# A nanobody interface with Streptomyces Immunity protein 50

The nanobody covered a surface of Immunity protein 50 built from strands and adjoining loops, where acidic side chains lay among threonines and aromatic rings. No assay was performed: all structures and effects on binding were predicted by a model.

Target sequence: MRLDSLTDYTVVAVKGIYYLPEESDATASPEAIELIFKESGSLDLTCGTDWTLRIEKGDWPELPKWCYPPDEWAYRDVPALSSETLGKINAVEKQLNEYGDLVQVELQFEGGSRIVAASGESLTVTFISADKG

Starting nanobody, numbered sequentially along the chain: EVQLVESGGGLVQPGGSLRLSCAASGFTFSDYGFGWFRQAPGQEREFVAWISWNGDYTYYSDSAKGRFTISRDNAKNTVYLQMNSLKPEDTGVYFCAKQKRAGGYYGSYASWGQGTQVTVSS

Predicted starting complex, target first:
């Protein structure tokens, strides 16, 4: 699955994949977020070892094999995201670093809300709600 | 308790060499990959090099390619960074870091060492 094709998809849920030993840390973030599609399948957004943004095919509802030992990892709701609806992806905006590597994506939904995922030392996920006119 | 202790930093002339070590304890060393990062005063920490859990894959920043070599010794629970042809812009505090993911080629880092100072003066 490619970023350019995401506008064909409707997101029904977003889950975070969390490293549980750090769960009590006030700055803890998910190791990856997983977009779950109405059409089928899922997609993980995560940080590369070089702090670029990476995209992997997800295995929802199963945790990825790299979630080892399995009792140290879990799916959780992402606190920054609305639980109401995300819906069909209307547009995808990418940000590249000076070397052409992906470092951020913004997913824009038909209802006007947005999710921004950015790489770095950890994955940063921001939800921007739609304004009501 | 996961511990990472860097050593081997120092003062060196341009063109010189240093070998940094990162001694690891408190976890199964051979399950995890490691990265080296550096930070100059007033700058953000930047990626230098990475090595996979089994040592089969490495990746280097553009500034490190051809001059630096990351390696690991599972018998000593130690990661190394051999730095050759050092330049003044290599000056900074060097940190090693352990990945959160076991056996992965992507992902963030869970634990960081205190760092070792490298100074390259002309």
């Amino acid at each position: 699955m490619r970023l350019d094709s995401l506008t064909d998809y409707t997101v029904v849920a977003v889950k975070g994949i969390y490293y549980l030993p750090e769960e009590s840390d006030a700055t803890a973030s998910p190791e990856a977020i997983e977009l779950i599609f109405k059409e089928s399948g899922s997609l993980d957004l995560t940080c590369g070892t070089d702090w670029t943004l990476r995209i992997e095919k997800g295995d929802w509802p199963e945790l990825p094999k790299w979630c080892y030992p399995p009792d140290e990892w879990a799916y959780r709701d992402v606190p920054a995201l609305s639980s109401e609806t995300l819906g069909k992806i209307n547009a995808v905006e990418k940000q590249l670093n000076e070397y052409g590597d992906l470092v951020q994506v913004e997913l824009q939904f038909e209802g006007g809300s947005r999710i921004v995922a950015a790489s770095g030392e950890s994955l940063t996920v921001t939800f921007i709600s739609a304004d009501k006119g | 308790e996961v511990q990472l202790v860097e050593s081997g930093g120092g003062l060196v002339q341009p063109g010189g060499s240093l070998r940094l070590s990162c001694a690891a304890s408190g976890f199964t060393f051979s399950d995890y990959g490691f990265g080296w990062f550096r930070q100059a005063p007033g700058q953000e920490r930047e990626f230098v090099a990475w090595i996979s859990w089994n040592g089969d894959y490495t990746y280097y920043s553009d500034s490190a390619k051809g001059r630096f070599t990351i390696s690991r010794d599972n018998a000593k629970n130690t990661v190394y960074l051999q730095m050759n042809s050092l330049k003044p812009e290599d000056t900074g505090v060097y940190f090693c870091a352990k990945q959160k993911r076991a056996g992965g080629y992507y992902g963030s880092y869970a634990s960081w060492g205190q760092g070792t100072q490298v100074t390259v003066s002309s």

At the outset, the binder's framework and CDR2 rested against target T49, D50, W51 and Y99, while its CDR3 loop reached across target Y19, E31, C47, E56 and W66. Each step modified the working design, the best found up to that point.

## CDR3 and its neighbours in the starting pose

The first step, K100Q in CDR3, was predicted to be detrimental to binding. The lysine had lain against target Y19 and W73 and formed a salt bridge with E22. The variant could not be placed reliably, but neutral glutamine cannot form that bridge, which may explain the loss.

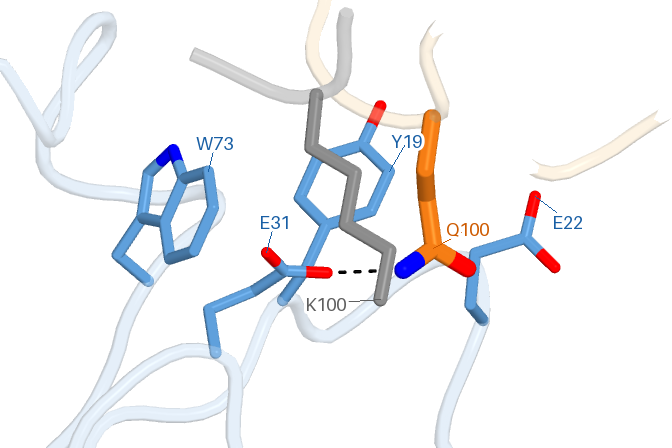
K100Q near target Y19, E22, E31 and W73, with the old side chain gray, the new one orange and target residues blue. Throughout, dashed lines are the polar contacts of just the one model drawn; the discussion ignores those that don't recur across predictions.

Owing to Q99H and Y106G, both in CDR3, the modelled complex weakened. Q99 had only grazed target T49, whereas Y106 had covered target G48, R54 and E56. Removing the ring seemed the likelier cause, although the substitutions were not separated and their new contacts were uncertain.

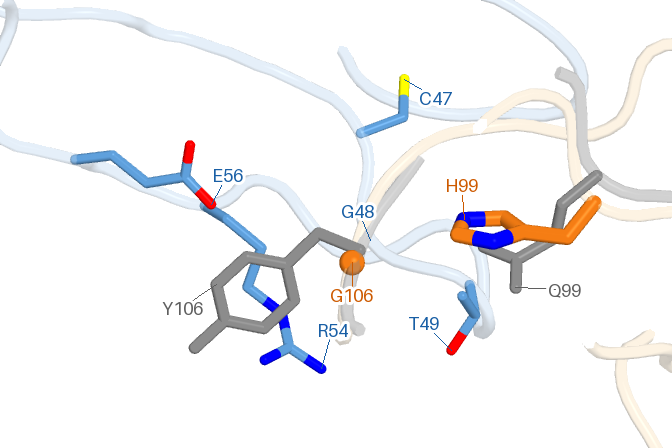
Q99H and Y106G near target G48, T49, R54 and E56.

With Y109H in CDR3, the nanobody was expected to bind worse. The tyrosine had rested on target T49 and hydrogen-bonded to its backbone. No dependable pose emerged, but the shorter histidine may have been unable to span that distance.

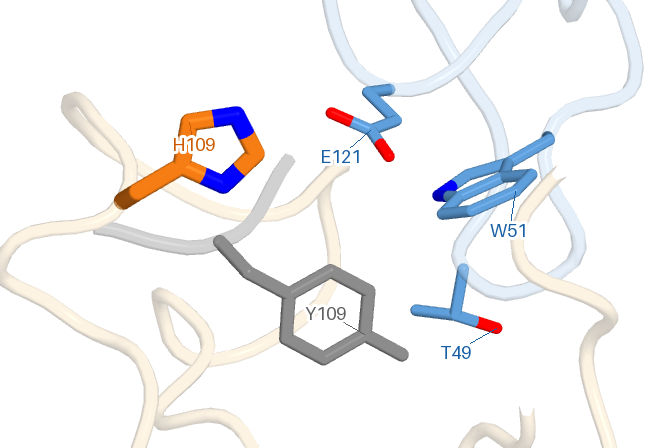
Y109H laid onto the earlier pose, near target T49, W51 and E121.

The outcome of W50Q in CDR2 with G107K in CDR3 was a predicted loss of binding. W50 had contacted target T49, and G107 had made a backbone-to-backbone hydrogen bond with target C47. The new arrangement was unresolved; lost aromatic packing or crowding between the backbones could each have been responsible.

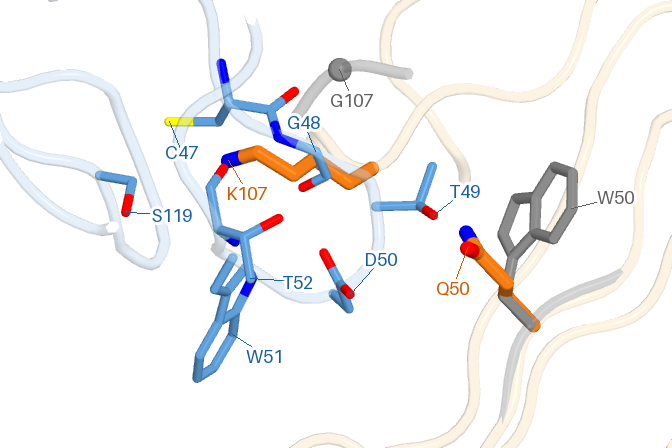
W50Q and G107K laid onto the earlier pose, near target C47, T49, D50 and W51.

K98T, at the base of CDR3, weakened the computed affinity. The lysine had scarcely reached target Y19 and the variant had no reliable placement, so the contacts did not explain the result. The starting sequence remained the working design.

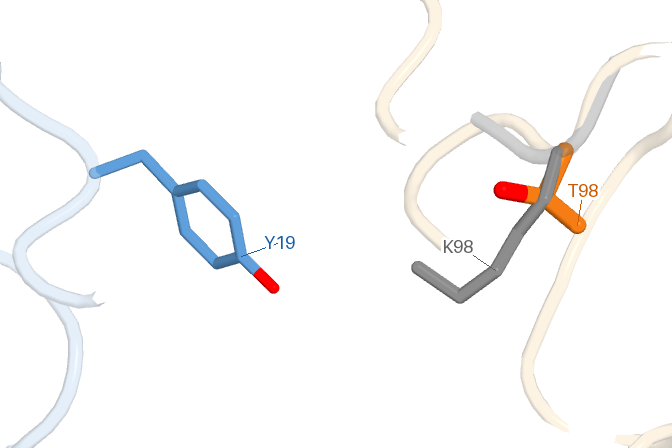
K98T laid onto the earlier pose, near target Y19.

## CDR3 over the target's strands

The Y106L variant was predicted to bind better and became the working design. Leucine retained contact with target R54 and E56 and exchanged G48 for T46, while binder framework residue F47 gained contact with target T49. A compact, branched side chain may have fitted these strands better than the long aromatic one.

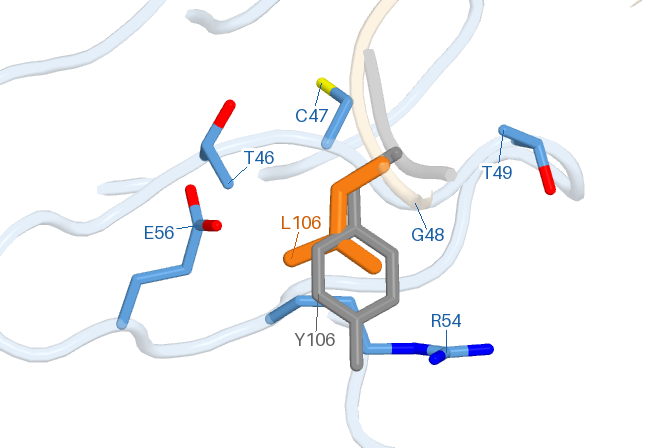
Y106L near target T46, G48, R54 and E56.

For modelled binding, R101K with L106G was strongly detrimental. R101, in CDR3, had formed salt bridges with target E31 and E56, hydrogen-bonded to T46 and leaned on W66; L106 had covered target T46, R54 and E56. Lysine keeps the charge but lacks arginine's broad hydrogen-bonding group, and glycine has no side chain to pack. With no trustworthy pose and both changed together, the loss could not be apportioned.

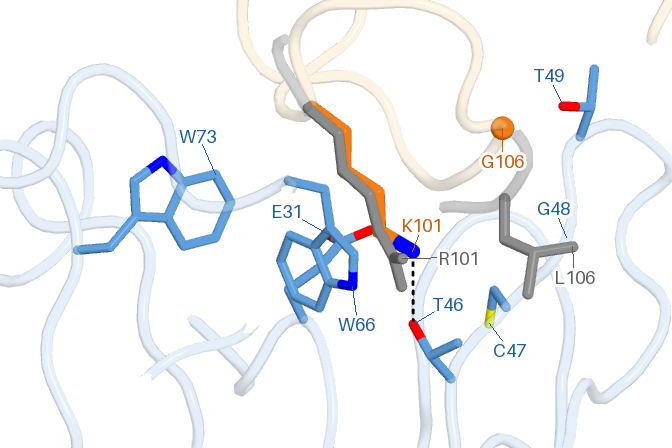
R101K and L106G near target E31, T46 and W66.

Owing to G107N alone, the predicted complex weakened greatly. The glycine backbone had bonded to that of target C47, and the variant could not be positioned with confidence. Glycine's small size or conformational freedom probably permitted this close approach, consistent with the earlier result involving lysine.

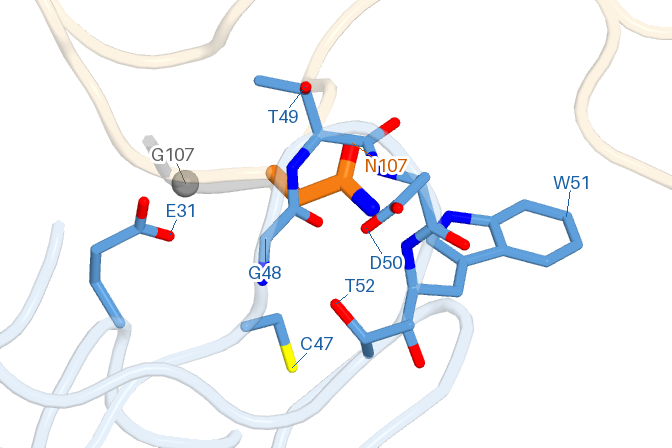
G107N laid onto the earlier pose, near target C47, G48, T49 and W51.

## The glutamates and their aromatic border

With R101Y and Y105R in CDR3, the nanobody was expected to bind better, and both substitutions were carried forward. The pose shifted. Y101 gave up arginine's salt bridges, settled against target Y19, E31 and W73, and hydrogen-bonded to E31. Whereas Y105 had merely brushed target T49, R105 took over the bridge to E56 and the packing on W66.

Nearby, binder K100 left target Y19 and W73 and gained a bridge to E31, while binder L106 left target R54 and gained E31 and W66. The exchange appeared to put a ring among aromatic residues while keeping the glutamates paired with positive charges, though this step credited neither substitution alone.

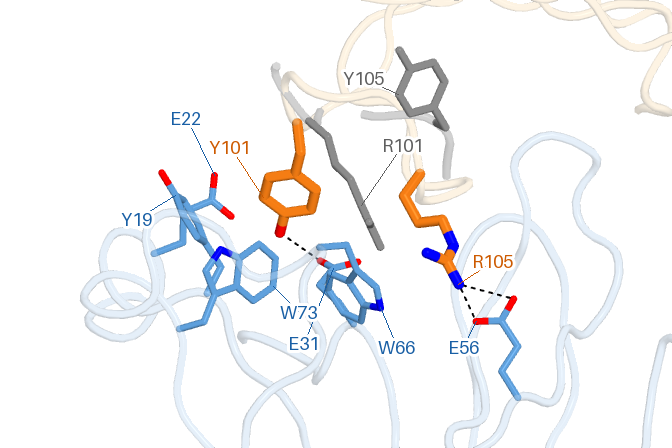
R101Y and Y105R, with the old binder laid onto the new pose, near target Y19, E31, E56, W66 and W73.

The outcome of K100S was a loss of computed binding. Lysine had bridged target E22 and E31, whereas serine made no persistent contact. As with glutamine earlier, the result suggested that this acidic patch favored a positive charge.

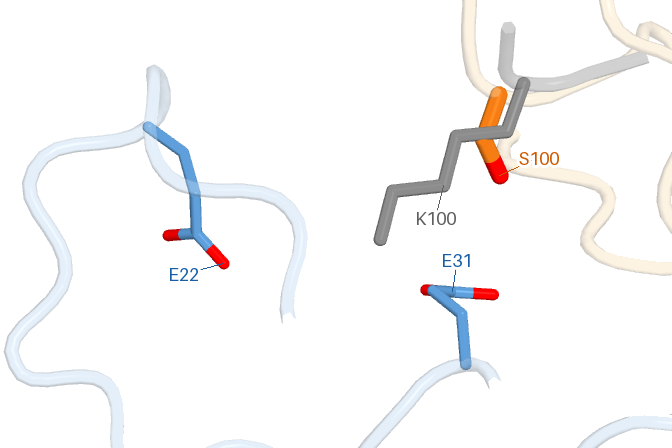
K100S near target E22 and E31.

A102P and A110S, both in CDR3, together improved the predicted affinity and entered the working design. Neither position held a steady contact with the target just before or after the change, so contacts offered no explanation. Proline may have stiffened the loop, but its effect was not separated from that of serine.

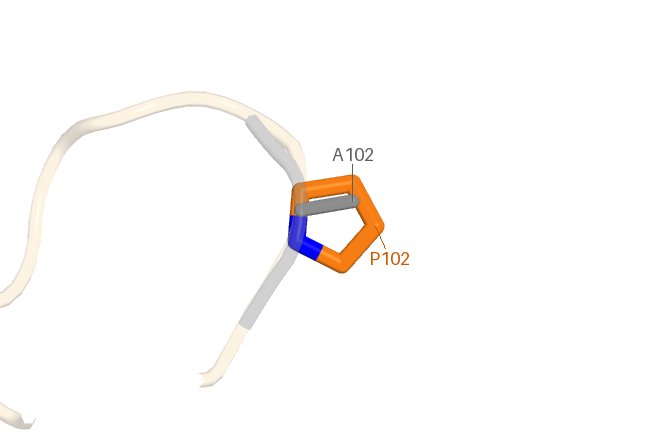
A102P, with no target residue close enough to be drawn.

The variant carrying Y101R and L106G was predicted to bind far worse. Arginine kept the contacts with target Y19 and W73, bridged E22 and E31, and hydrogen-bonded to the S29 backbone. Glycine replaced leucine's packing on target E31, T46 and W66 with a backbone hydrogen bond to E31.

Elsewhere, binder W53, Y59 and P102 gained contacts, but binder R45 and D62 lost their packing on target W51 and Y99, respectively, and binder S108 lost its hydrogen bond to target E31. The added salt bridges apparently could not offset these losses.

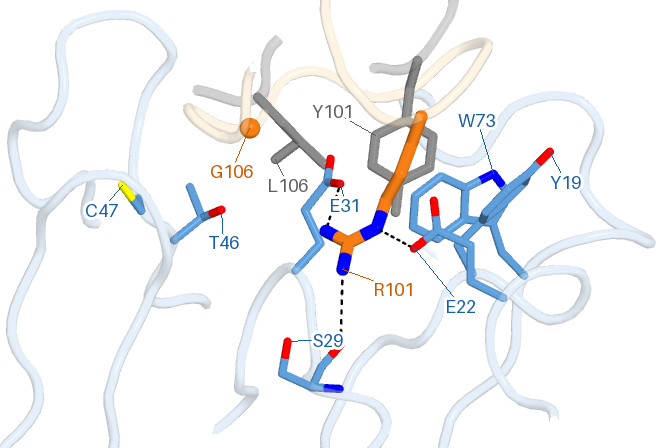
Y101R and L106G near target Y19, E22, S29, E31, T46 and W73.

## The surface around target T46 and W66

For computed binding, L106R with G107S was strongly detrimental. L106 had lain against target E31, T46 and W66, and the G107 backbone had bonded to target C47 and W51. The variant's placement was uncertain. Either a charge at a packing position or a side chain in place of glycine could have disrupted the fit.

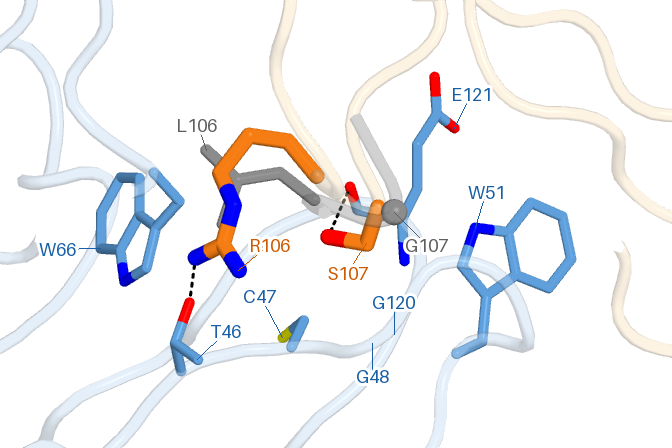
L106R and G107S near target T46, C47, W51 and W66.

Owing to the reversion R105Y, the modelled complex weakened. Tyrosine still touched target W66 but lost the salt bridge to E56, suggesting that arginine's charge contributed beyond its packing.

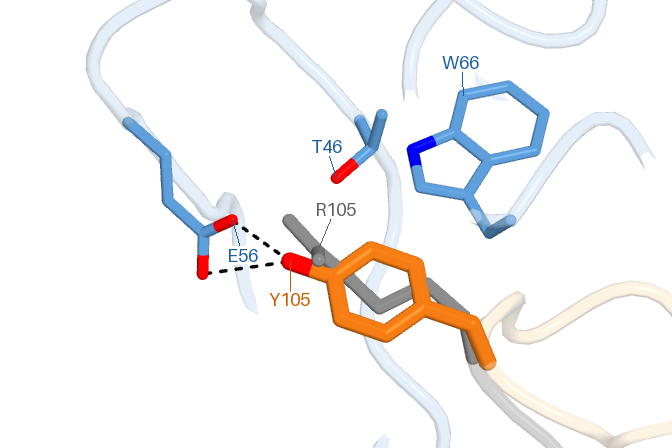
R105Y near target T46, E56 and W66.

With both R105Y and L106G in place, the nanobody was expected to bind far worse. Y105 kept target W66 and hydrogen-bonded to T46, but again lost the E56 bridge. G106 gave up leucine's packing and only skimmed target C47, G48 and T49. Because the decline exceeded that of R105Y alone, the leucine side chain probably mattered in itself.

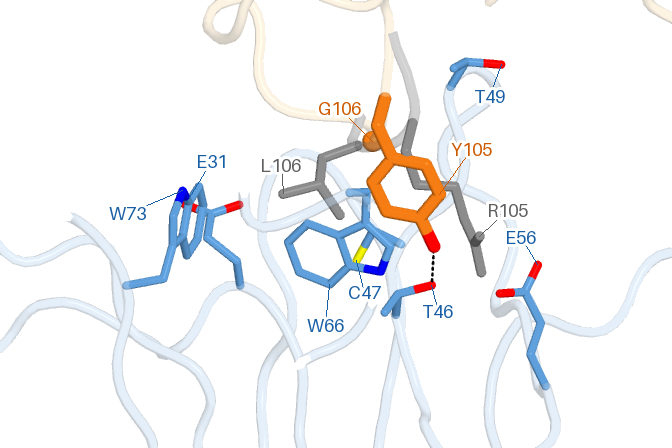
R105Y and L106G near target E31, T46, C47, E56 and W66.

## The interface as a whole

The best design carried R101Y, A102P, Y105R, Y106L and A110S. It was predicted to bind far better than the starting nanobody, with moderate confidence in the modelled interface.

Final sequence: EVQLVESGGGLVQPGGSLRLSCAASGFTFSDYGFGWFRQAPGQEREFVAWISWNGDYTYYSDSAKGRFTISRDNAKNTVYLQMNSLKPEDTGVYFCAKQKYPGGRLGSYSSWGQGTQVTVSS

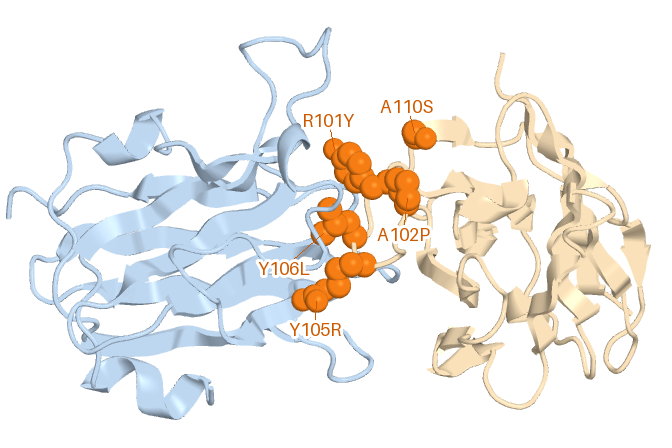
The final complex, with the target pale blue, the binder pale orange and side chains that differ from the start as orange spheres.

The predictions favored a CDR3 with positive side chains at 100 and 105, facing target E31 and E56, and, alongside R105, a tyrosine at 101 against target Y19 and W73. They also favored leucine at 106 over target T46 and W66, glycine at 107 against the target C47 backbone, and tyrosine at 109 reaching the target T49 backbone. P102 and S110 were supported only as a pair. Binder aromatics F37, F47, W50, Y59 and W112 covered target T49 to W51, although none was varied alone.

The predictions argued against neutral residues at 100 or 105, any side chain at 107, histidine at 109, threonine at 98, and combinations placing glycine or arginine at 106.